Editing a minibinder against SgaR

The target is the probable transcriptional regulatory protein SgaR from Pseudomonadota, possibly just one domain of it. Every complex described here is modelled, and every binding outcome is a prediction from those models rather than a measurement.

Target sequence: MVAPMASKIEVSIVDQNPVVRTGLETLLVRDGRFSVSGIYASGEDLLAALQTKPVEIVIVGWSLPDMTGGDVLTRVRKEKWRTRIIIYTGERSSEVLRTAIKSGAWGFVAKTEEPQVLLEAVVSVARGRLSLPYVDIDLLNHDPLESLTARERELLAALANGWTNLQIAARTGISRNTVKYHLKNLYDKLGVSNRAMAVALHVSINRNEHR

Starting design, a minibinder of 94 residues: MARKLGEIERDRFRLTAYLESESGDDISLYGVYQPRDGPRREITVPFRGRRQLRRAARSGRRYRRALEAGRIRPTDDYVLFEVIFALVEAVLSQ

Structure prediction before any mutation:
């Protein structure tokens, strides 16, 4: 009896950047251990696909046009899908990593790493292993506001005071779209997915300051 | 080829630690851990050189001192971070 050929690891990709999507597809296919089953530009497109046809492993960018990789992780966990998520991101904030791990990521790879690091992470995850970087444990007790720029702290304070994006734009003299962009970056740095969570985090930390 | 480093008992998990590979400066740690409440899990933690590994060890020793002094309390959310730190301790205690 001829030994059966080993099946390839089935991988899907979601990233906002088409160069990243094309580059990852090429790397995975050329390696020979992988097959690419889907390529998406948004979180909603991925989630719709997973609803009807689950895939074993997905490489997920953190900053998608419609949501974060954290939102994807939360939805996969809520739906109890068996899909294993590897976060592949240019964001190096310890809070993004902390959020990804807490939300059930199977892997986390920085886009600054050599491409082989990601490929080996996919192999490890396919074998049922978490593949995670070192975490600086001092950061677990770190005030997450300390990584923010002065501008980002001002934006967070404005949100906590109940200011709308329009009110922020009017006061700072920048467009509402620019405010949305800055708020997205702020949420990414804090490891939260929306305004209410950012405000809740701010209130929690400030309460500890007065004790 | 993975080399067993030891077995570690903690309040929230049991861990068997391995040095999985060294290639040039890169080091990969492998752990098989059993949480108190949950399934057995496996983890790989790559390091880019012994300098990064030593940084991890200093950070973890500070964390442990804080726990012993009562300055912090571990939460269920942090069990995986404690597993990673225990792996680092295991390799450096060789």
């Amino acid at each position: 009896m001829v030994a059966p050929m080993a099946s390839k690891i089935e991988v899907s990709i979601v990233d906002q950047n088409p160069v990243v999507r094309t580059g990852l597809e090429t790397l995975l296919v050329r390696d020979g251990r992988f097959s690419v089953s889907g390529i998406y530009a948004s979180g909603e497109d991925l989630l719709a696909a997973l609803q009807t046809k689950p895939v074993e492993i997905v490489i997920v960018g953190w900053s998608l046009p419609d949501m974060t990789g954290g939102d994807v992780l939360t939805r996969v966990r809520k739906e109890k899908w068996r899909t294993r998520i590897i976060i592949y991101t240019g964001e190096r904030s310890s809070e993004v990593l902390r959020t990804a791990i807490k939300s059930g990521a199977w892997g986390f790879v920085a886009k600054t790493e050599e491409p082989q690091v990601l490929l080996e992470a996919v192999v490890s995850v396919a074998r049922g292993r978490l593949s995670l970087p070192y975490v600086d444990i001092d950061l677990l007790n770190h005030d997450p506001l300390e990584s923010l720029t002065a501008r980002e702290r001002e934006l967070l304070a404005a949100l906590a005071n109940g200011w709308t994006n329009l009110q922020i734009a009017a006061r700072t003299g920048i467009s509402r779209n620019t405010v949305k962009y800055h708020l997205k970056n702020l949420y990414d740095k804090l490891g939260v997915s929306n305004r209410a969570m950012a405000v809740a985090l701010h209130v929690s930390i400030n309460r500890n300051e007065h004790r | 080829m993975a080399r067993k480093l030891g077995e570690i008992e903690r309040d929230r998990f049991r861990l068997t630690a391995y040095l999985e590979s060294e290639s040039g400066d890169d080091i990969s740690l492998y752990g098989v851990y059993q949480p108190r409440d949950g399934p057995r899990r496996e983890i790989t933690v790559p390091f880019r050189g012994r300098r990064q590994l030593r940084r991890a060890a200093r950070s973890g020793r500070r964390y442990r001192r804080a726990l012993e002094a009562g300055r912090i309390r571990p939460t269920d959310d942090y069990v995986l971070f404690e597993v990673i730190f225990a792996l680092v301790e295991a390799v450096l205690s060789q």

The starting design lays its fourth strand alongside a target strand, with binder E42 and T44 making backbone hydrogen bonds to target L130, and T44 also to L132. Binder E20 and E42 form salt bridges with target R129, against which binder Y30 rests, while binder R48 pairs with target E113.

The binder's helices cover a largely nonpolar surface nearby. Binder A56 and I84 join the strand residue F47 around target Y134, binder Y63 and F85 meet target I137, and binder F81 lies against target I101, V135 and L140. Each round edits the running best, which at first is this design, and all edits are to the binder.

Round 1. Y63->I, in the second helix, is predicted to impair binding. The tyrosine rests against target I137, whereas isoleucine only grazes I137 and N141. Binder S59 and Y78 also lose hydrogen bonds to the target backbone, and binder I72 leaves target N141. The shorter, branched side chain probably supports this region less well. The edit is dropped.

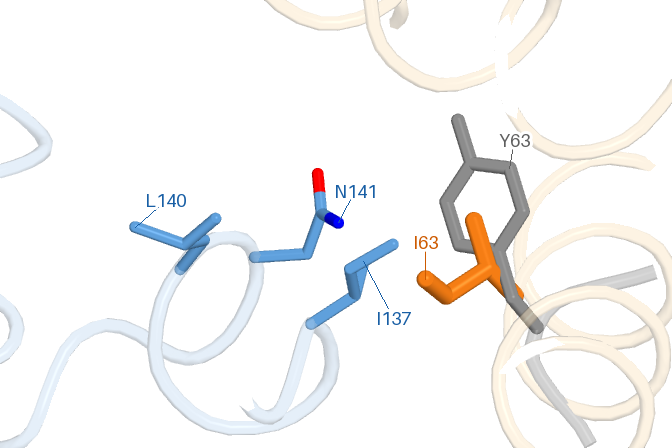
Y63->I beside target I137, L140 and N141, with the old side chain gray, the new one orange and target residues blue. Throughout, dashed lines are the polar contacts of just the one model drawn; only those that persist from model to model count as bonds in the text.

Round 2. R41->A in the fourth strand and F81->L in the third helix give a far poorer predicted binder. Beforehand, R41 touches target L130 and F81 covers target I101, V135 and L140; afterwards, the binder cannot be placed reliably. Both edits shrink a contacting side chain, so lost packing is a plausible cause, but their effects cannot be separated. Neither is kept.

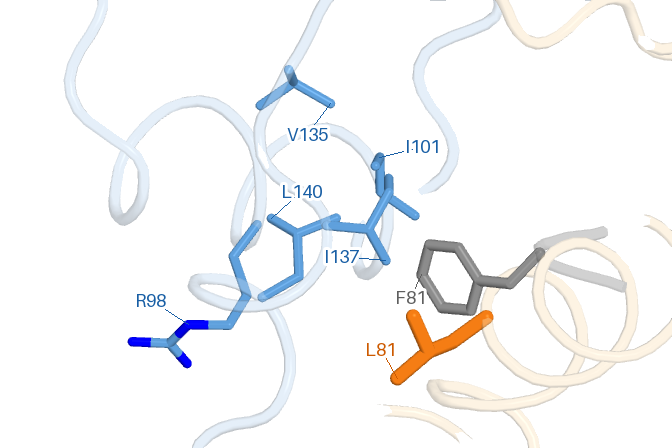
F81->L with target R98, I101, V135, I137 and L140.

Round 3. I72->S, in a loop, is predicted to diminish binding greatly. Isoleucine leans on target N141, while serine finds no lasting partner on the target. A small polar group may be unable to hold this loop against the surface as a larger hydrocarbon does. The starting design remains the running best.

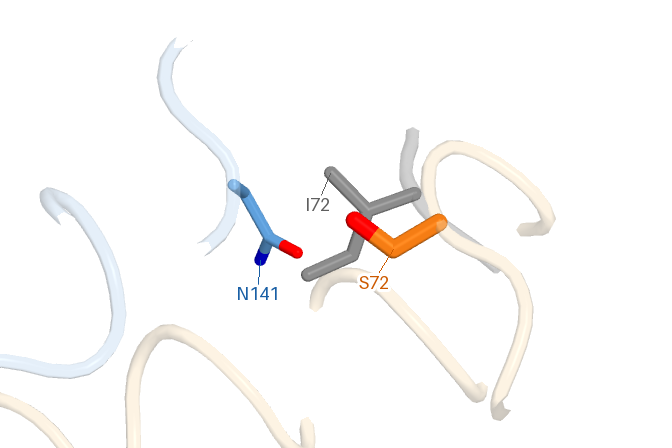
I72->S with target N141.

Round 4. Y78->E, in the third helix, is predicted to improve binding. The tyrosine lies against target K102 and L140 and hydrogen-bonds to R98 and the L140 backbone. Glutamate exchanges all this for a salt bridge with K102, and its negative charge plausibly suits this basic patch. Nearby packing changes too: binder F81 gains target K102, binder F85 gains target V135, and binder I72 moves from target N141 to I137. The edit is carried forward.

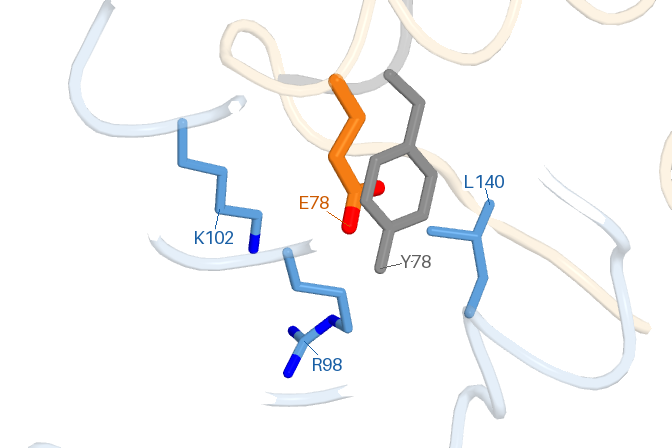
Y78->E with target R98, K102 and L140.

Round 5. With P46->S and F47->L, both in the fourth strand, the modelled interface improves. Proline only brushes target L132, but serine makes backbone hydrogen bonds with L132 and Y134. Proline lacks an amide hydrogen, so replacing it probably lets the strand pairing extend. Leucine keeps the contact that phenylalanine has with target Y134, and neither edit can be credited alone. The binder also shifts: its V83 reaches target Y134, and its A86 and L87 reach target I137. Binder V45, R62 and Y63 lose their contacts with target P133, D136 and I137, respectively. Both edits join Y78->E in the running best.

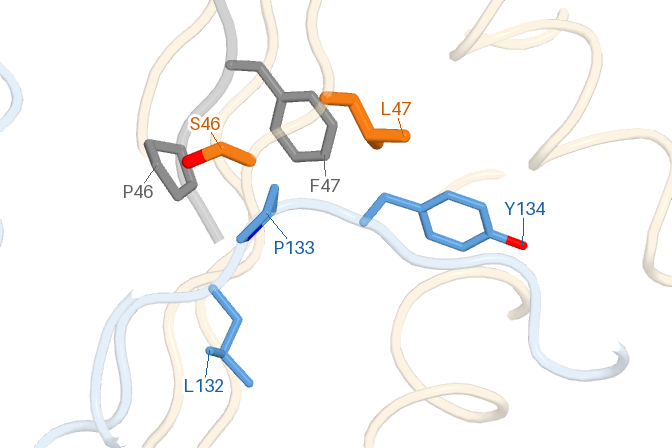
P46->S and F47->L with target L132, P133 and Y134.

Round 6. L19->P, in the second strand, is predicted to impair binding severely. Leucine has no persistent contact with the target, yet the variant has no dependable placement on it. Proline restricts the backbone and removes a hydrogen-bond donor, so the likely damage is to the binder's own sheet. The edit is discarded.

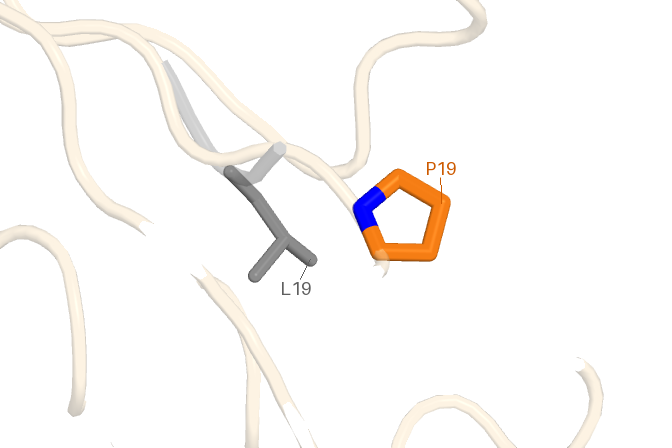
L19->P, with the variant laid onto the earlier design's pose and no target residue near enough to draw.

Round 7. T44->S in the fourth strand and I84->L in the third helix make a much poorer predicted binder. Serine preserves threonine's hydrogen bonds to target R129 and to the backbone of L130 and L132. Position 84 now has no steady target contact with either side chain. Further along the strand, binder S46 loses its backbone pairing and binder V45 leaves target Y134. New packing, of binder I43 and L87 on target L132 and binder A90 on target L140, apparently fails to compensate. Both edits are dropped.

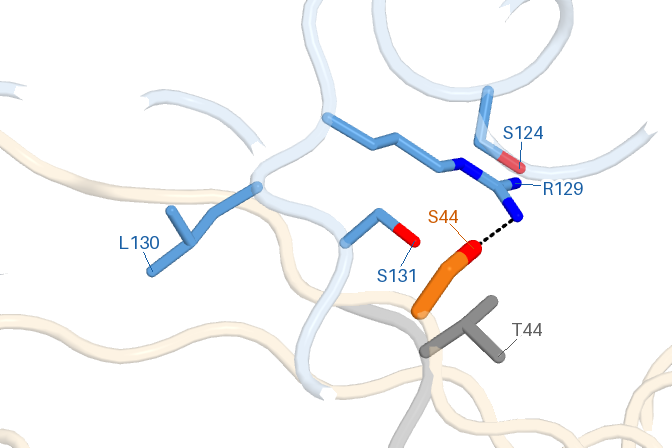
T44->S with target S124, R129, L130 and S131.

Round 8. I84->L alone is predicted to diminish binding sharply. Neither residue holds a contact with the target, but binder V45 again leaves target Y134, while binder L92 gains target L130. The changed branching may alter how the helix packs within the binder. This edit could thus account for the previous round's loss, leaving the effect of T44->S unknown. I84 stays.

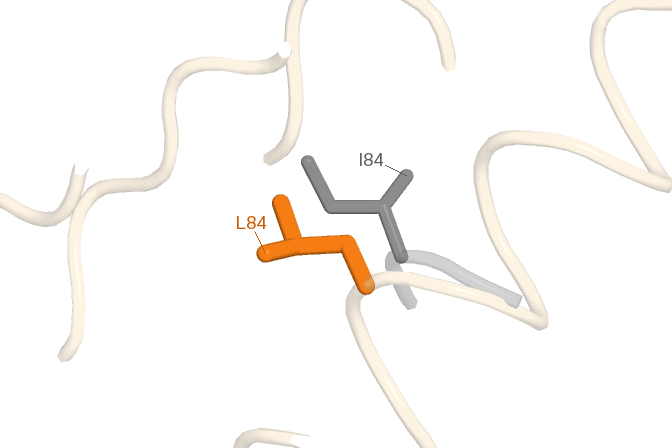
I84->L, with no target residue near enough to draw.

Round 9. The modelled interface deteriorates with V45->I in the fourth strand and Q52->W in the first helix. Both original residues sit against target Y134. Isoleucine merely skims target L132, P133 and Y134, and tryptophan makes no lasting contact. The space around the target's ring may not accommodate extra bulk, though either edit could be responsible. The running best is unchanged.

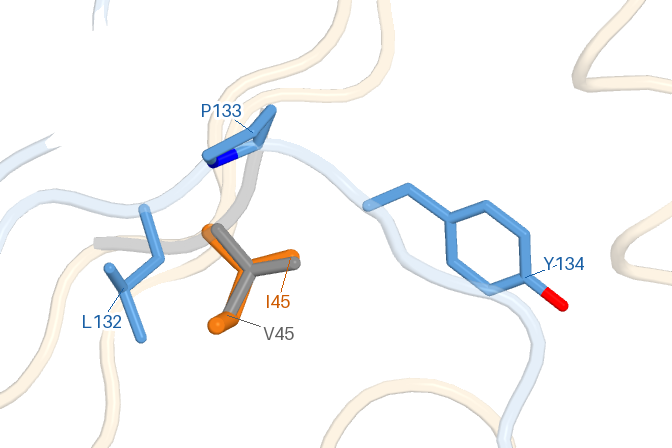
V45->I with target L132, P133 and Y134.

Round 10. T44->W in the fourth strand, together with L92->I in the third helix, is predicted to impair binding greatly. Tryptophan lies against target R129 and keeps the backbone bond to L130, but loses threonine's hydrogen bonds to R129 and L132. Position 92 gives up a glancing contact with target L130, and the binder sits in a different pose. A large ring may disturb the strand pairing, although this round does not isolate it. Neither edit is kept.

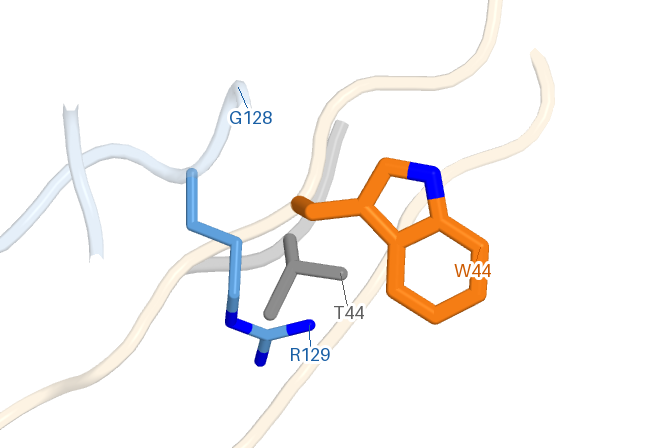
T44->W with target G128 and R129, the old binder laid onto the new pose.

Round 11. E42->G in the fourth strand and L87->H in the third helix yield a poorer predicted binder. Glycine retains the backbone bond to target L130 but has no side chain for glutamate's packing and salt bridge with R129. Histidine keeps leucine's contacts with target Y134 and I137, and adds packing on V135 and a hydrogen bond to its backbone. Meanwhile binder S59 loses its hydrogen bond to target Y134, and binder A86 leaves target I137. The losses seem to outweigh the gains, and the pair is dropped.

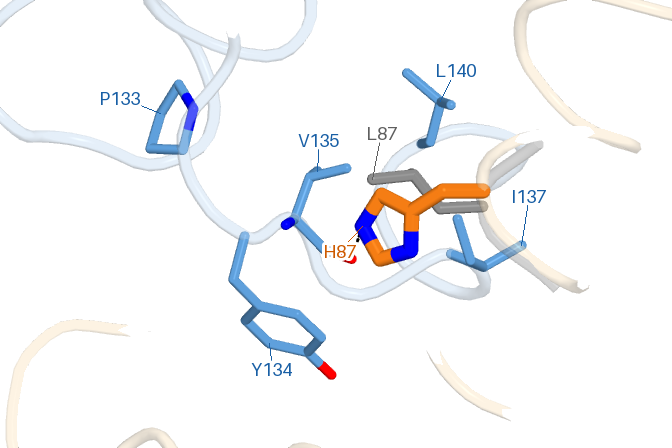
L87->H with target P133, Y134, V135, I137 and L140.

Round 12. R48->P, in the fourth strand, is predicted to diminish binding substantially. Arginine's salt bridge with target E113 gives way to a faint touch. Binder Q52 also leaves target Y134, although binder L92 gains target L130. Both the missing charge and proline's rigid backbone may contribute. R48 stays.

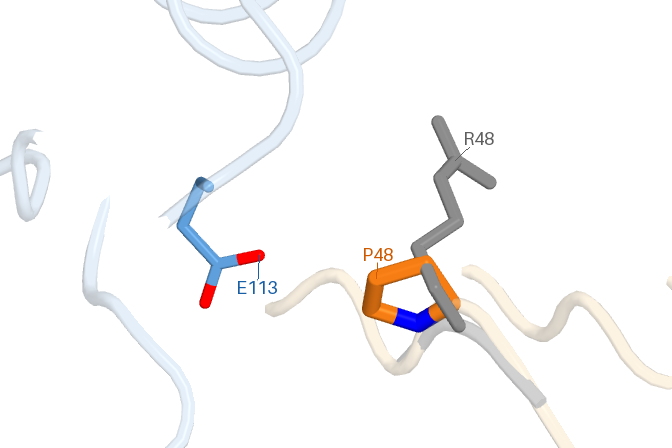
R48->P with target E113, the old binder laid onto the new pose.

Round 13. With Y30->D in the third strand and A90->F in the third helix, the modelled interface deteriorates sharply. Aspartate replaces tyrosine's packing on target R129 with a salt bridge, but binder E20 loses its own bridge to that arginine, which suggests competition between the acids. Phenylalanine extends alanine's contact with target I137 to L140 and N141, and binder V91 gains target L132. Broader contact does not ensure a better prediction, and the cost cannot be assigned to one edit. Both are discarded.

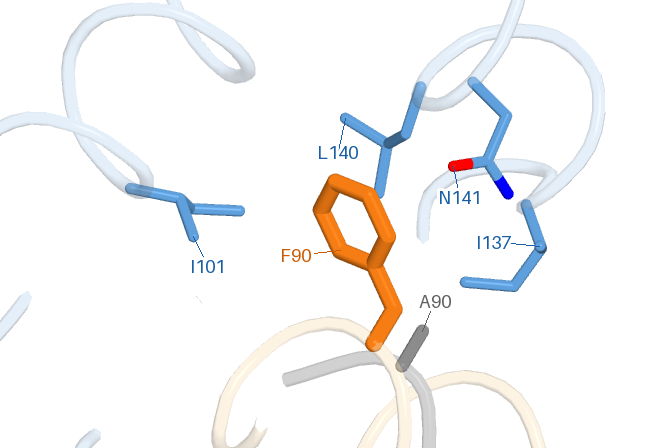
A90->F with target I101, I137, L140 and N141.

Round 14. Y30->E, on its own, is predicted to impair binding. Again a salt bridge replaces the ring's packing on target R129. The binder shifts, its D77 and E78 forming salt bridges with target R77 and K102 and its L80 meeting target I101. In exchange, binder S59 and V83 lose target Y134, and binder A86 loses target I137. Since target R129 already has acidic partners, an aromatic surface may serve it better than another charge. Y30 stays.

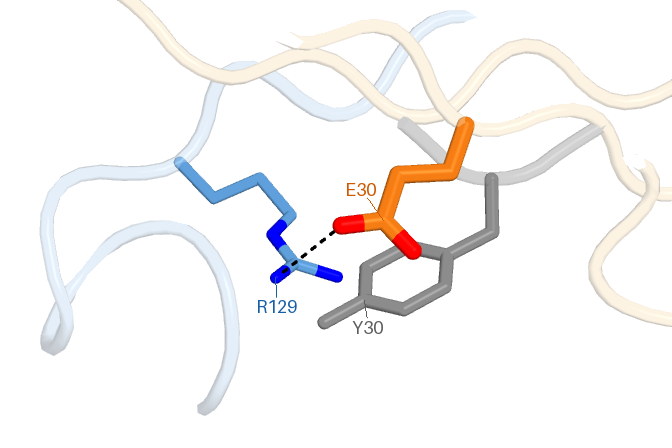
Y30->E with target R129.

Round 15. A56->G, in the first helix, makes a far poorer predicted binder. Alanine's methyl group touches target Y134; glycine makes no stable contact, and the binder adopts a different pose. Removing the methyl probably leaves a gap, and glycine's flexibility may also loosen the helix. The edit is dropped.

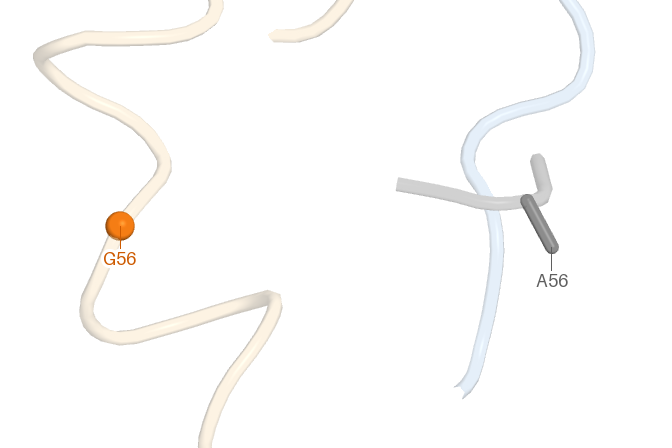
A56->G, with the old binder laid onto the new pose and no target residue near enough to draw.

Round 16. Q52->I in the first helix and A86->M in the third are predicted to impair binding severely. Each keeps its target partner, Y134 and I137 respectively, but the binder shifts. Binder E42 loses its salt bridge with target R129, and binder S46 and S59 lose hydrogen bonds to target Y134, while binder R48 and L87 gain target V117 and L132. The new shapes may push the binder out of alignment, with each edit's share unknown. Neither is kept.

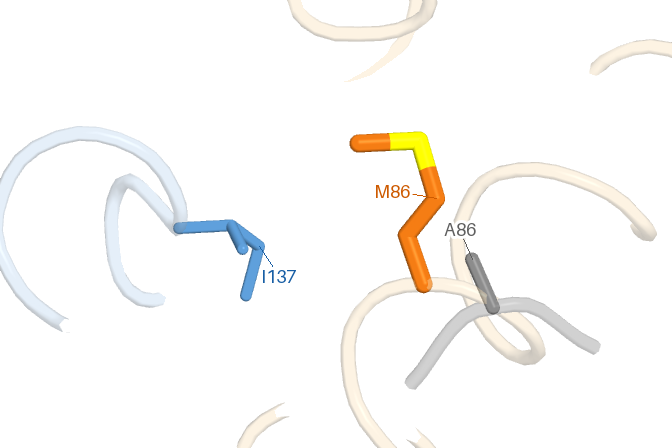
A86->M with target I137.

The best design overall comes from round 5. It carries P46->S, F47->L and Y78->E, is a better predicted binder than the start, and has a confidently modelled interface.

Final design: MARKLGEIERDRFRLTAYLESESGDDISLYGVYQPRDGPRREITVSLRGRRQLRRAARSGRRYRRALEAGRIRPTDDEVLFEVIFALVEAVLSQ

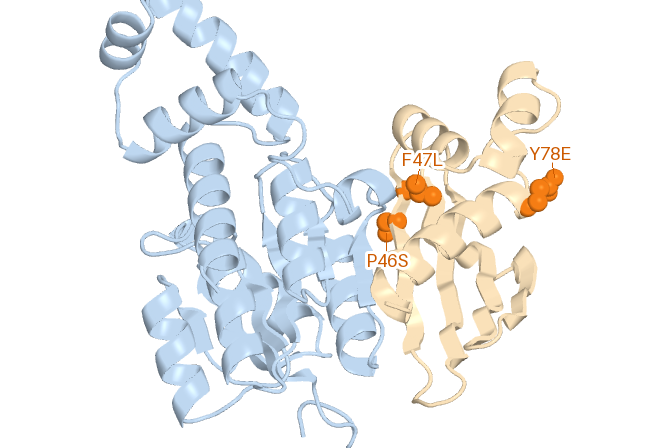
The whole final complex, with the target pale blue, the binder pale orange and the side chains changed by P46->S, F47->L and Y78->E as orange spheres.

The predictions favor a binder strand that pairs with the backbone of target L130, L132 and Y134 through positions 42, 44 and 46, with serine rather than proline at 46, a change tested only alongside leucine at 47. Around target R129 they favor acidic binder E20 and E42, aromatic Y30 and the small hydrogen-bonding T44. Opposite target E113 they favor the positive binder R48.

Target Y134 is enclosed by binder V45, L47, Q52, A56, V83 and L87, with a hydrogen bond from S59. Target I137 takes the nonpolar binder A86, L87 and A90, and target I101 takes binder V91. Binder E78 is favored when introduced, though its salt bridge is not among the final contacts.

The predictions argue against proline at binder positions 19 and 48, glycine at 56 and an acid at 30. Larger side chains at 44, 45, 52, 86 and 90 appear only in paired edits, all of them unfavorable. Finally, the predictions favor keeping binder L19 and I84, which make no steady contact with the target in the final design but probably support the residues that do.